The target is a DUF4864 domain-containing protein from Rhodobacterales. Its site combines helices, strands and loops, with a hydrophobic patch bordered by charged side chains.

Target sequence: MRFLKILAIVAVMNPLVAQAQVGDQARAYGALERTVLGQMEAFRDGDLTAAFEFASDDIQRYFGSPEVFGMMVARGFSMVVDPEDVTFLDNRPEGRSVWQKVLVKSKSGESFVLDYELVPDSEGWKINAVLPVPASGLSA

The binder is a nanobody (VHH) that starts as: QVQLVESGGGLVQPGGRLRLSCAASGFTFDIFSMQWYRQSPGTERELVAAISMLSGRTDYGDSVKGRFTISRDNAKTTVYLEMNSLKPEDTATYYCSAIQFFSRYWGRGTQVTVSS

Predicted starting complex, target first:
């Protein structure tokens, strides 16, 4: 009973505690990192509408809906849906874009380097592309 | 098979003009953002120009802004780079690139040489 009430508070969830942890994590990172982590957190929570809102306008028009977007991400890039670990590597500007390399460890223990294209808009940074960095590209 | 085929390169004098074309096939052109990159021997590949997939929003590298114009013709599945006021520093291999969220393709490049 008491343990279930604590779990219900954790399920209802101490939404202040959960939001505070997300908020504190977001404050520890810069705007680019917060954007990437925000989309990953939305995927982890199953909030496809929120995850879709992190995508650029062009990407949103192409996919048409959060559900289609979420299915394509889950099929092609499942490591960003519920990563075990995320490490931000170097980034570089290219025109108005910033390309952010991100090291992702999946729950299966595999590591991936992903190159995120972030573009600015009126509400901050949006994700426009997520490209795998192949092992040959890393060694070159 | 995806192909990006650049053309229109060549030798031109300083102050001259060239128009590059990149003919695309094997993918849905309309939903890819298109870019031109360039590379000289011993340097890293650098962004020259980009054009977004649907809206046609453009972006340029600082060294070419005001001199180069990117455009696209979705009916012909072709992206263009109009190059004006060419300088010796513009000498490079020019590559066409296409990006759609998870995918990137590269052309084989076309040589542009600006010398007197």
């Amino acid at each position: 009973m008491r343990f279930l009430k604590i779990l219900a508070i954790v399920a209802v969830m101490n939404p202040l505690v959960a939001q505070a942890q997300v908020g504190d994590q977001a404050r520890a990172y810069g705007a680019l990192e917060r954007t990437v982590l925000g989309q990953m957190e939305a995927f982890r929570d199953g909030d496809l509408t929120a995850a879709f809102e992190f995508a650029s306008d062009d990407i949103q028009r192409y996919f048409g809906s959060p559900e289609v977007f979420g299915m394509m991400v889950a099929r092609g890039f499942s490591m960003v849906v519920d990563p075990e670990d995320v490490t931000f590597l170097d980034n570089r500007p290219e025109g108005r874009s910033v390309w952010q390399k991100v090291l992702v460890k999946s729950k299966s223990g595999e590591s991936f380097v992903l190159d995120y294209e972030l573009v600015p808009d009126s509400e901050g940074w949006k994700i426009n592309a997520v490209l795998p960095v192949p092992a040959s590209g890393l060694s070159a | 098979q995806v192909q990006l085929v650049e053309s229109g390169g060549g030798l031109v004098q300083p102050g001259g003009r060239l128009r590059l074309s990149c003919a695309a096939s094997g993918f849905t052109f309309d939903i890819f953002s298109m870019q031109w990159y360039r590379q000289s021997p011993g340097t890293e590949r650098e962004l020259v120009a980009a054009i977004s997939m649907l809206s046609g929003r453009t972006d340029y590298g600082d060294s070419v802004k005001g001199r180069f114009t990117i455009s696209r013709d979705n009916a012909k599945t072709t992206v263009y780079l109009e190059m004006n006021s060419l300088k010796p520093e513009d000498t490079a291999t020019y590559y066409c690139s296409a990006i759609q969220f998870f995918s990137r393709y590269w052309g084989r490049g076309t040589q542009v040489t600006v010398s007197s």

In the starting model, the binder's CDR3 puts F101 and F102 on the hydrophobic patch. CDR2 reaches target D58 and R61 on one side and G95 and R96 on the other, CDR1 meets target Y62, and framework residues Y37 and L47 lie against target E94. All structures and binding outcomes here are computational predictions, and none has been measured.

## Candidate 1

The binder takes I to D at position 31 in CDR1, plus F to I at 101 and F to G at 102 in CDR3. Predicted binding is much weaker than for the starting design, which remains the current lead.

Originally, I31 touches target Y62, F101 lies among target I59, F69 and residues 127 to 130, and F102 covers target M72, V73, F77 and V130. The variant cannot be placed reliably. Lost hydrophobic packing is a plausible cause, but no single mutation can be blamed.

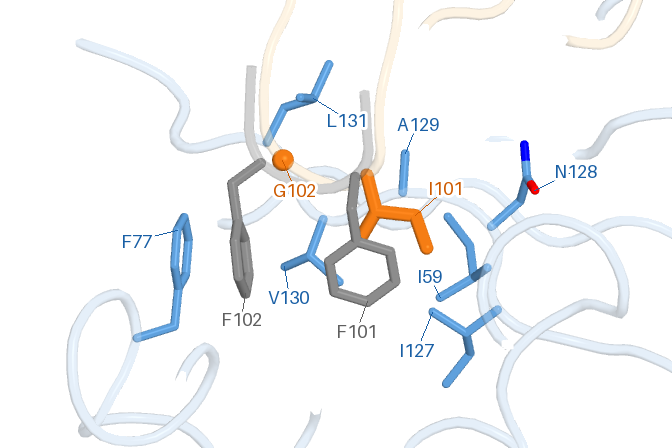
F to I at 101 and F to G at 102, laid onto the earlier pose near target I59, F77 and V130, with old side chains gray, new ones orange and target residues blue. Throughout, dashed lines are the polar contacts of just the one model drawn; the description keeps to bonds found in a majority of the models.

## Candidate 2

S to T at position 55 and D to N at 59 in CDR2 come with R to Q at 104 in CDR3. The set is predicted to be very harmful.

In the current lead, S55 only grazes the target, D59 hydrogen-bonds to the backbone of target R96, and R104 rests on target L131. Neutralizing the two charged residues may matter, though there is no dependable model of the new complex to check.

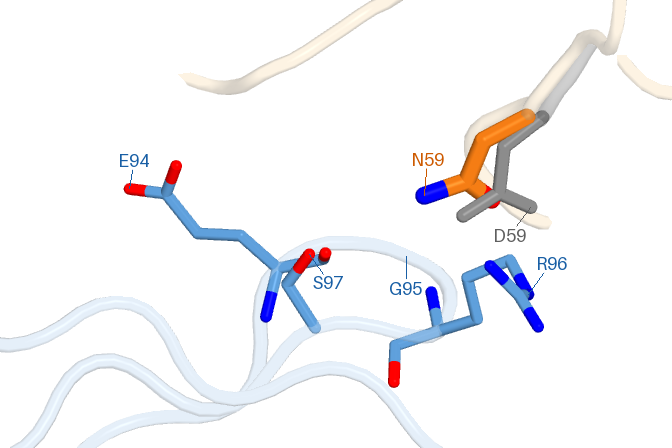
D to N at 59, laid onto the earlier pose beside target E94 through S97.

## Candidate 3

CDR2 receives S to N at position 52 and L to Y at 54. Predicted binding is stronger, and this becomes the current lead.

S52 hardly reaches target D58, whereas the longer N52 hydrogen-bonds to it. L54 contacts only target R61, while the broad ring of Y54 spans D58, R61 and Y62. Elsewhere, binder I99 gains target A129, F101 gains target F63, and M53 loses target I59. Fuller coverage of the helix probably helps, with the credit belonging to the pair.

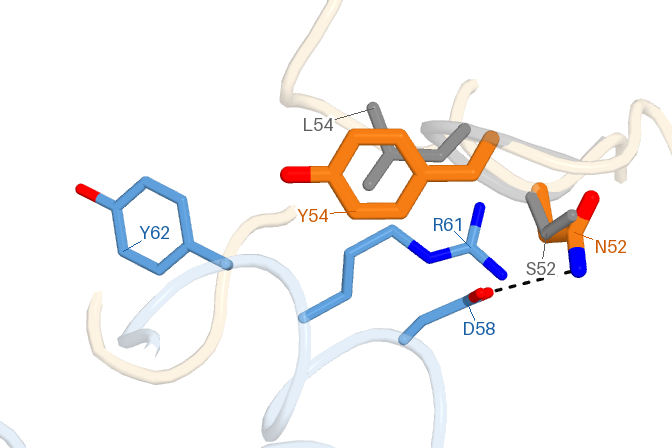
L to Y at 54 and S to N at 52, with target D58, R61 and Y62.

## Candidate 4

Next come N to L at position 52, Y to R at 54 and F to Y at 102. Predicted binding is much weaker.

The nanobody adopts a different pose. L52 trades the hydrogen bond to target D58 for contact with target W99, and R54 finds no stable partner. Y102 hydrogen-bonds to target Q39 and occupies much of the patch that F101 covers in the current lead. One well-packed residue evidently does not guarantee a better interface.

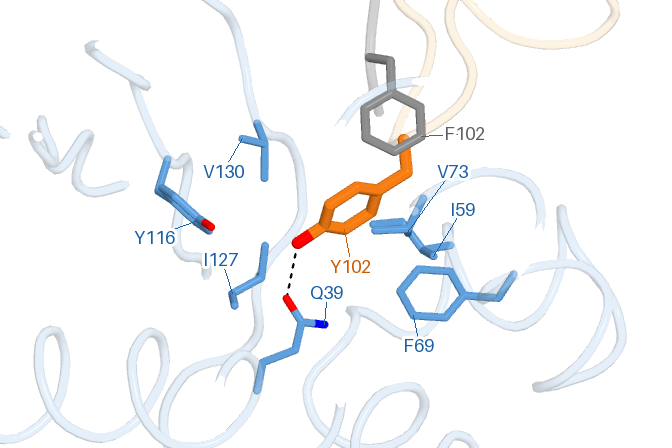
F to Y at 102 among target Q39, I59, F69, V73 and V130.

## Candidate 5

M to K at position 53 in CDR2 is paired with Q to Y at 100 in CDR3. Together they are predicted to be very harmful.

M53 ordinarily lies against target D58, and Q100 against target Y62. Lysine near an acid and tyrosine near an aromatic ring both sound reasonable, but no trustworthy pose emerges, so the contacts leave this result unexplained.

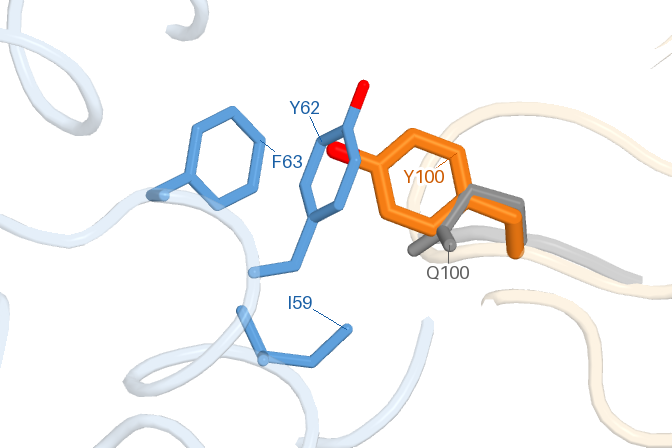
Q to Y at 100, with target I59, Y62 and F63.

## Candidate 6

The mutations are all in CDR2: Y to D at position 54, R to L at 57 and D to S at 59. Predicted binding weakens.

D54 forms a salt bridge with target R61, but gives up the ring's packing and sits near the negative target D58. L57 removes a like-charge pairing with target R96, while S59 loses the hydrogen bond to that residue's backbone. Binder I99 also loses target A129. The losses seem to outweigh the electrostatic gains.

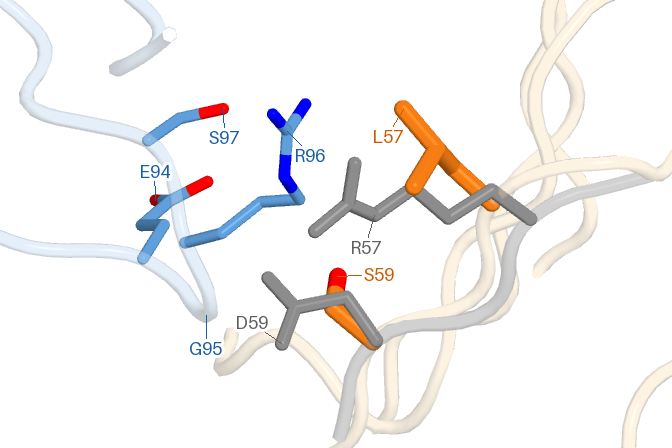
D to S at 59 and R to L at 57, beside target G95 and R96.

## Candidate 7

D to S at position 59 now appears alone, and it is predicted to be harmful.

Aspartate sits against target G95 and R96 and hydrogen-bonds to the R96 backbone. The shorter serine only brushes them. This suggests that the carboxylate's reach and hydrogen bond help hold CDR2 to this target loop.

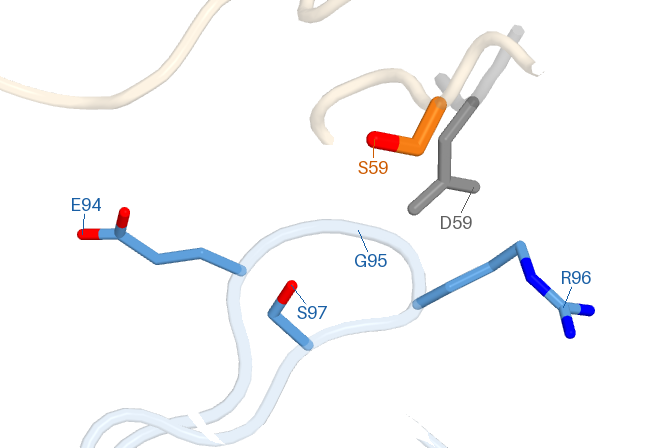
D to S at 59, with target E94 through S97.

## Candidate 8

The sole mutation is R to G at position 104 in CDR3. Predicted binding becomes much weaker.

In the current lead, R104 lies against target W99 and L131, a reminder that arginine offers a long packing surface as well as charge. The glycine variant has no reliable placement. Losing that surface, loosening the loop, or both could be responsible.

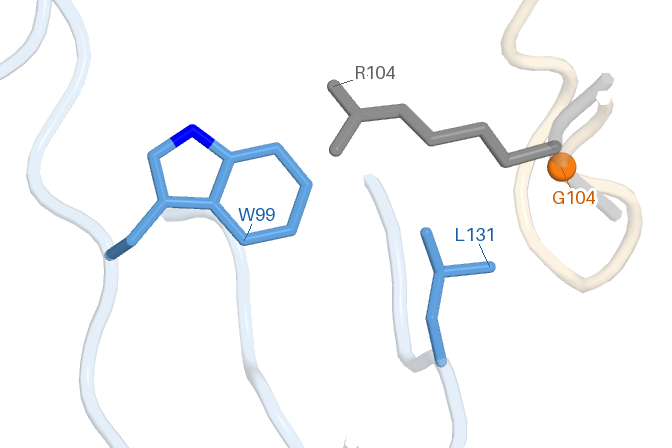
R to G at 104, next to target W99 and L131.

## Candidate 9

This one combines N to R at position 52, M to H at 53 and F to T at 101. The result is weaker predicted binding.

R52 replaces the hydrogen bond to target D58 with a salt bridge, and H53 still touches D58. T101 keeps target I59, F63 and the backbone hydrogen bond to V130, but loses the ring's wider contacts. Binder F102 also loses target M72. A polar threonine may suit this patch poorly, although its effect is not isolated.

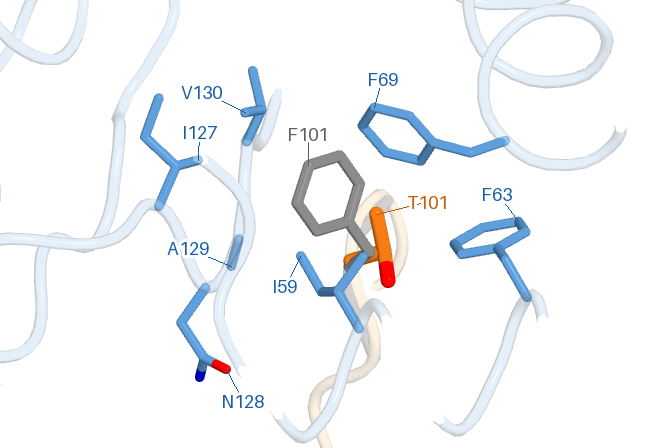
F to T at 101, with target I59, F63, F69 and V130.

## Candidate 10

Y to F at position 54 joins Q to G at 100 and F to I at 101. The combination is predicted to be very harmful.

It removes the hydroxyl from the ring on the target helix, deletes the side chain touching target Y62, and reshapes the residue facing target I59 and F63. Without a credible bound model, the cause stays open.

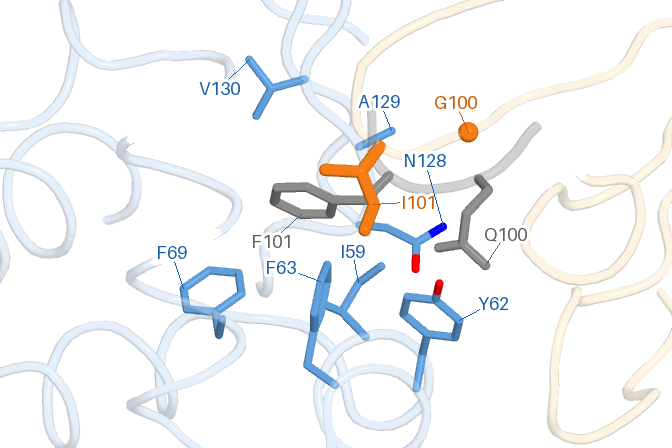
F to I at 101 and Q to G at 100, near target I59, Y62 and F63.

## Candidate 11

With R to P at position 57 and F to L at 101, predicted binding is much weaker.

Proline removes the positive charge near target R96 but may distort the CDR2 backbone. Leucine stays hydrophobic, yet fills the space by target I59 and F63 differently from a ring. The modelled complex is too uncertain to separate these possibilities.

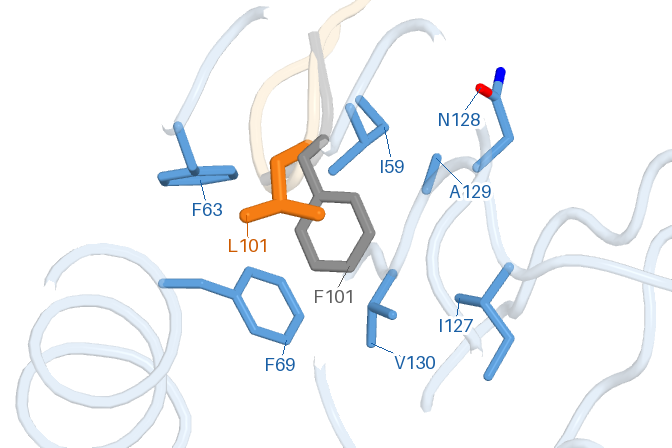
F to L at 101, laid onto the earlier pose among target I59, F63, F69 and V130.

## Candidate 12

D to S at position 59 returns alongside R to S at 104. This pair is predicted to be very harmful.

No convincing pose is found. The side chains that engage target G95 and R96 in one place, and W99 and L131 in another, are both shortened. The outcome agrees with the earlier single mutations at these positions.

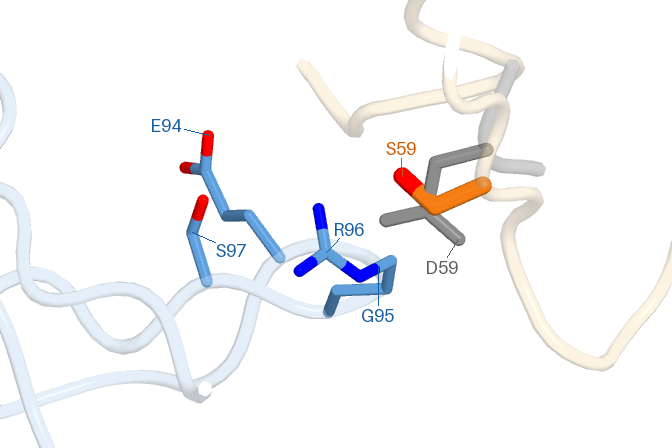
D to S at 59, shown with target E94, G95, R96 and S97.

## Candidate 13

Here the binder carries I to T at position 31, N to D at 52 and Y to E at 54. Binding is predicted to be weaker.

T31 still touches target Y62, and binder Q100 gains a hydrogen bond to it. However, D52 puts a like charge beside target D58 in place of a hydrogen bond, E54 only skims target R61, and I99 loses target A129. As in candidate 6, acids near D58 look like a poor match.

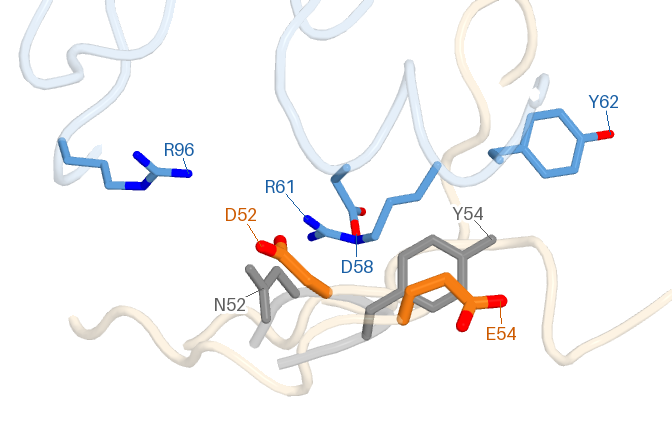
Y to E at 54 and N to D at 52, with target D58, R61 and Y62.

## Candidate 14

The mutations are Y to F at position 54, R to A at 57 and F to V at 102. Predicted binding is far weaker.

F54 keeps tyrosine's packing partners, and A57 makes no lasting contact. V102 retains target F77 but no longer reaches M72 or V73. The pose shifts, and binder F101 loses target I127. Too little bulk at 102 is a reasonable, unproven explanation.

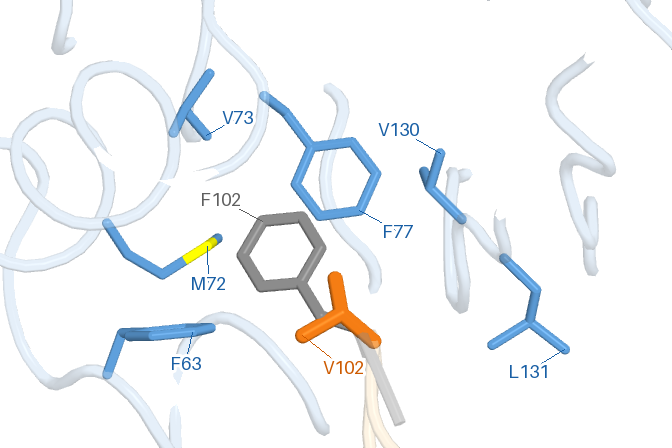
F to V at 102, near target M72, V73 and F77.

## Candidate 15

N to M at position 52 comes with I to K at 99 and F to V at 101. The set is predicted to be helpful, and all three carry forward into the current lead.

K99 in CDR3 keeps isoleucine's contact with target W99 and adds a salt bridge to target E117. M52 rests against target D58 without the old hydrogen bond, while binder S55 gains a backbone hydrogen bond to D58. V101 keeps target I59, F63 and the backbone bond to V130, and F102 loses target M72.

The salt bridge may compensate for the lost ring. Threonine makes the same contacts as valine at 101 in candidate 9, so those contacts alone cannot explain the gain.

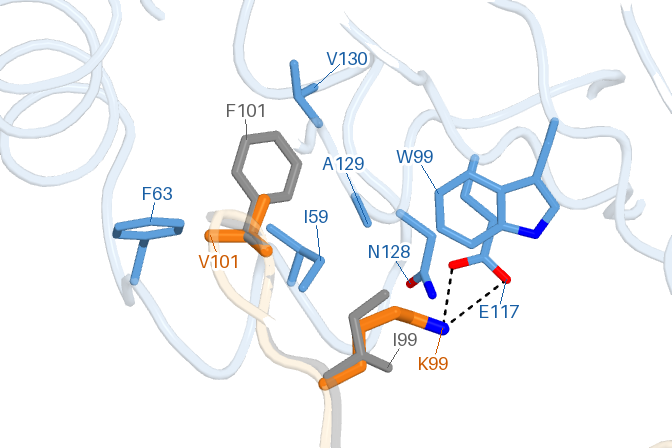
F to V at 101 and I to K at 99, with target I59, F63, W99, E117 and V130.

## Candidate 16

CDR1 takes I to G at position 31. Predicted binding is much stronger, making this the current lead.

Isoleucine presses against target Y62, while glycine scarcely meets it. No new contact accounts for the gain. Removing a bulky, branched side chain may let the neighboring loops settle more comfortably.

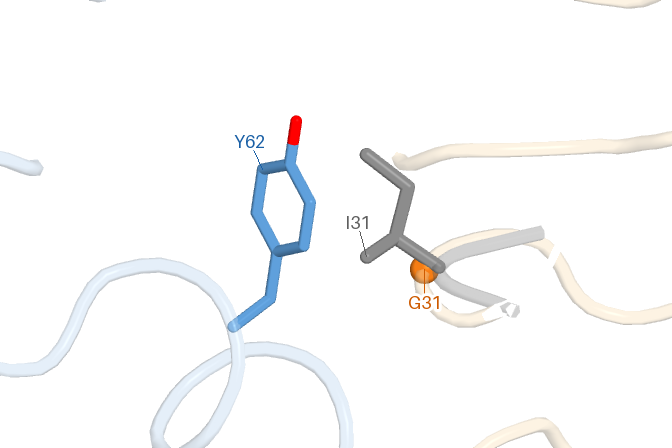
I to G at 31 beside target Y62.

## Candidate 17

Y to F at position 54 is combined with Q to M at 100. These are predicted to be very harmful.

F54 keeps target R61 and Y62 but loses both the packing and the backbone hydrogen bond that Y54 now makes with D58. M100 still touches target Y62. Binder M52 and M53 also lose D58, and K99 loses target A129. CDR2's hold appears to loosen, though either mutation could be the cause.

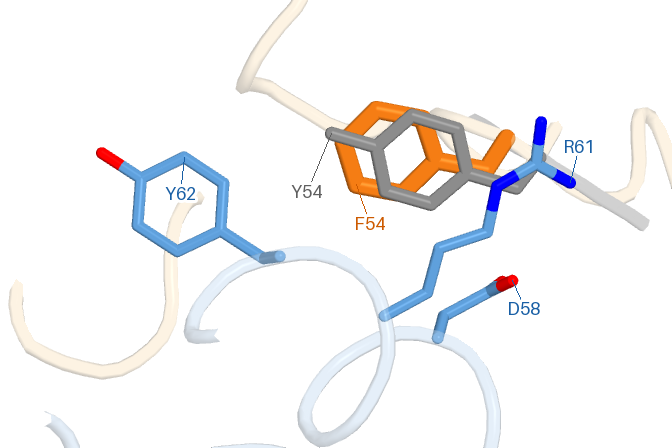
Y to F at 54, with target D58, R61 and Y62.

## Candidate 18

G to S at position 31 is predicted to be harmless, with essentially no change, so the current lead keeps glycine.

Serine restores contact with target Y62 at no apparent cost or benefit. The earlier gain therefore probably reflects a preference for a small residue more than a need for glycine itself.

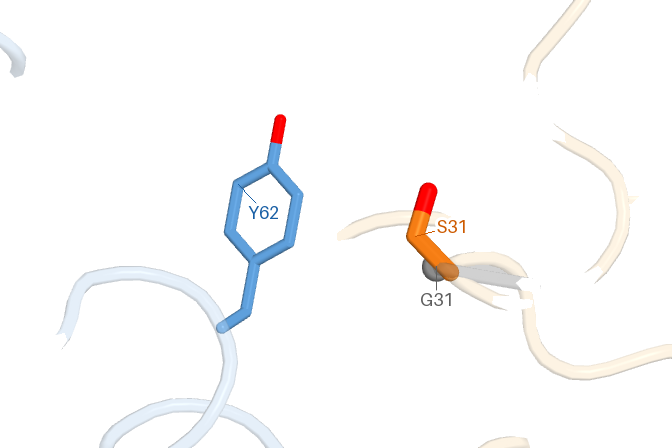
G to S at 31 beside target Y62.

## What the target wants

The best design overall is candidate 16, with a confidently modelled interface and much stronger predicted binding than the start. Its new residues are G31, M52, Y54, K99 and V101.

Final sequence: QVQLVESGGGLVQPGGRLRLSCAASGFTFDGFSMQWYRQSPGTERELVAAIMMYSGRTDYGDSVKGRFTISRDNAKTTVYLEMNSLKPEDTATYYCSAKQVFSRYWGRGTQVTVSS

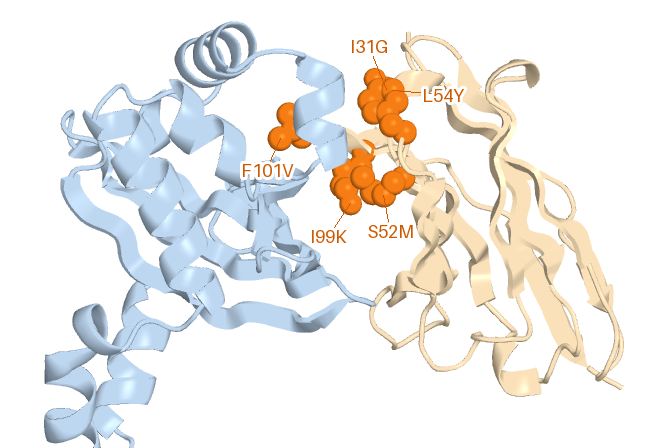
The whole final complex, with the target pale blue, the binder pale orange and side chains that differ from the start as orange spheres.

In CDR3, the predictions favor a long, positive residue at 99 that lies on target W99 and reaches E117, a hydrophobic residue at 101 whose backbone pairs with target V130, and phenylalanine at 102 against target V73 and F77. Valine suffices at 101 in this setting. These preferences come from combined mutations, whereas keeping R104 against target L131 has support from a single mutation.

Elsewhere, single mutations favor a small residue at binder position 31 and aspartate at 59 for the backbone of target R96. The favored model also surrounds target D58 with binder M52, M53, Y54 and S55, keeps Q100 on target Y62, and holds the unvaried Y37 and L47 on target E94.

The predictions argue against acids at binder positions 52 and 54, against shortening 59 or 104, and, less directly, against shrinking 102 or replacing Y54 or Q100.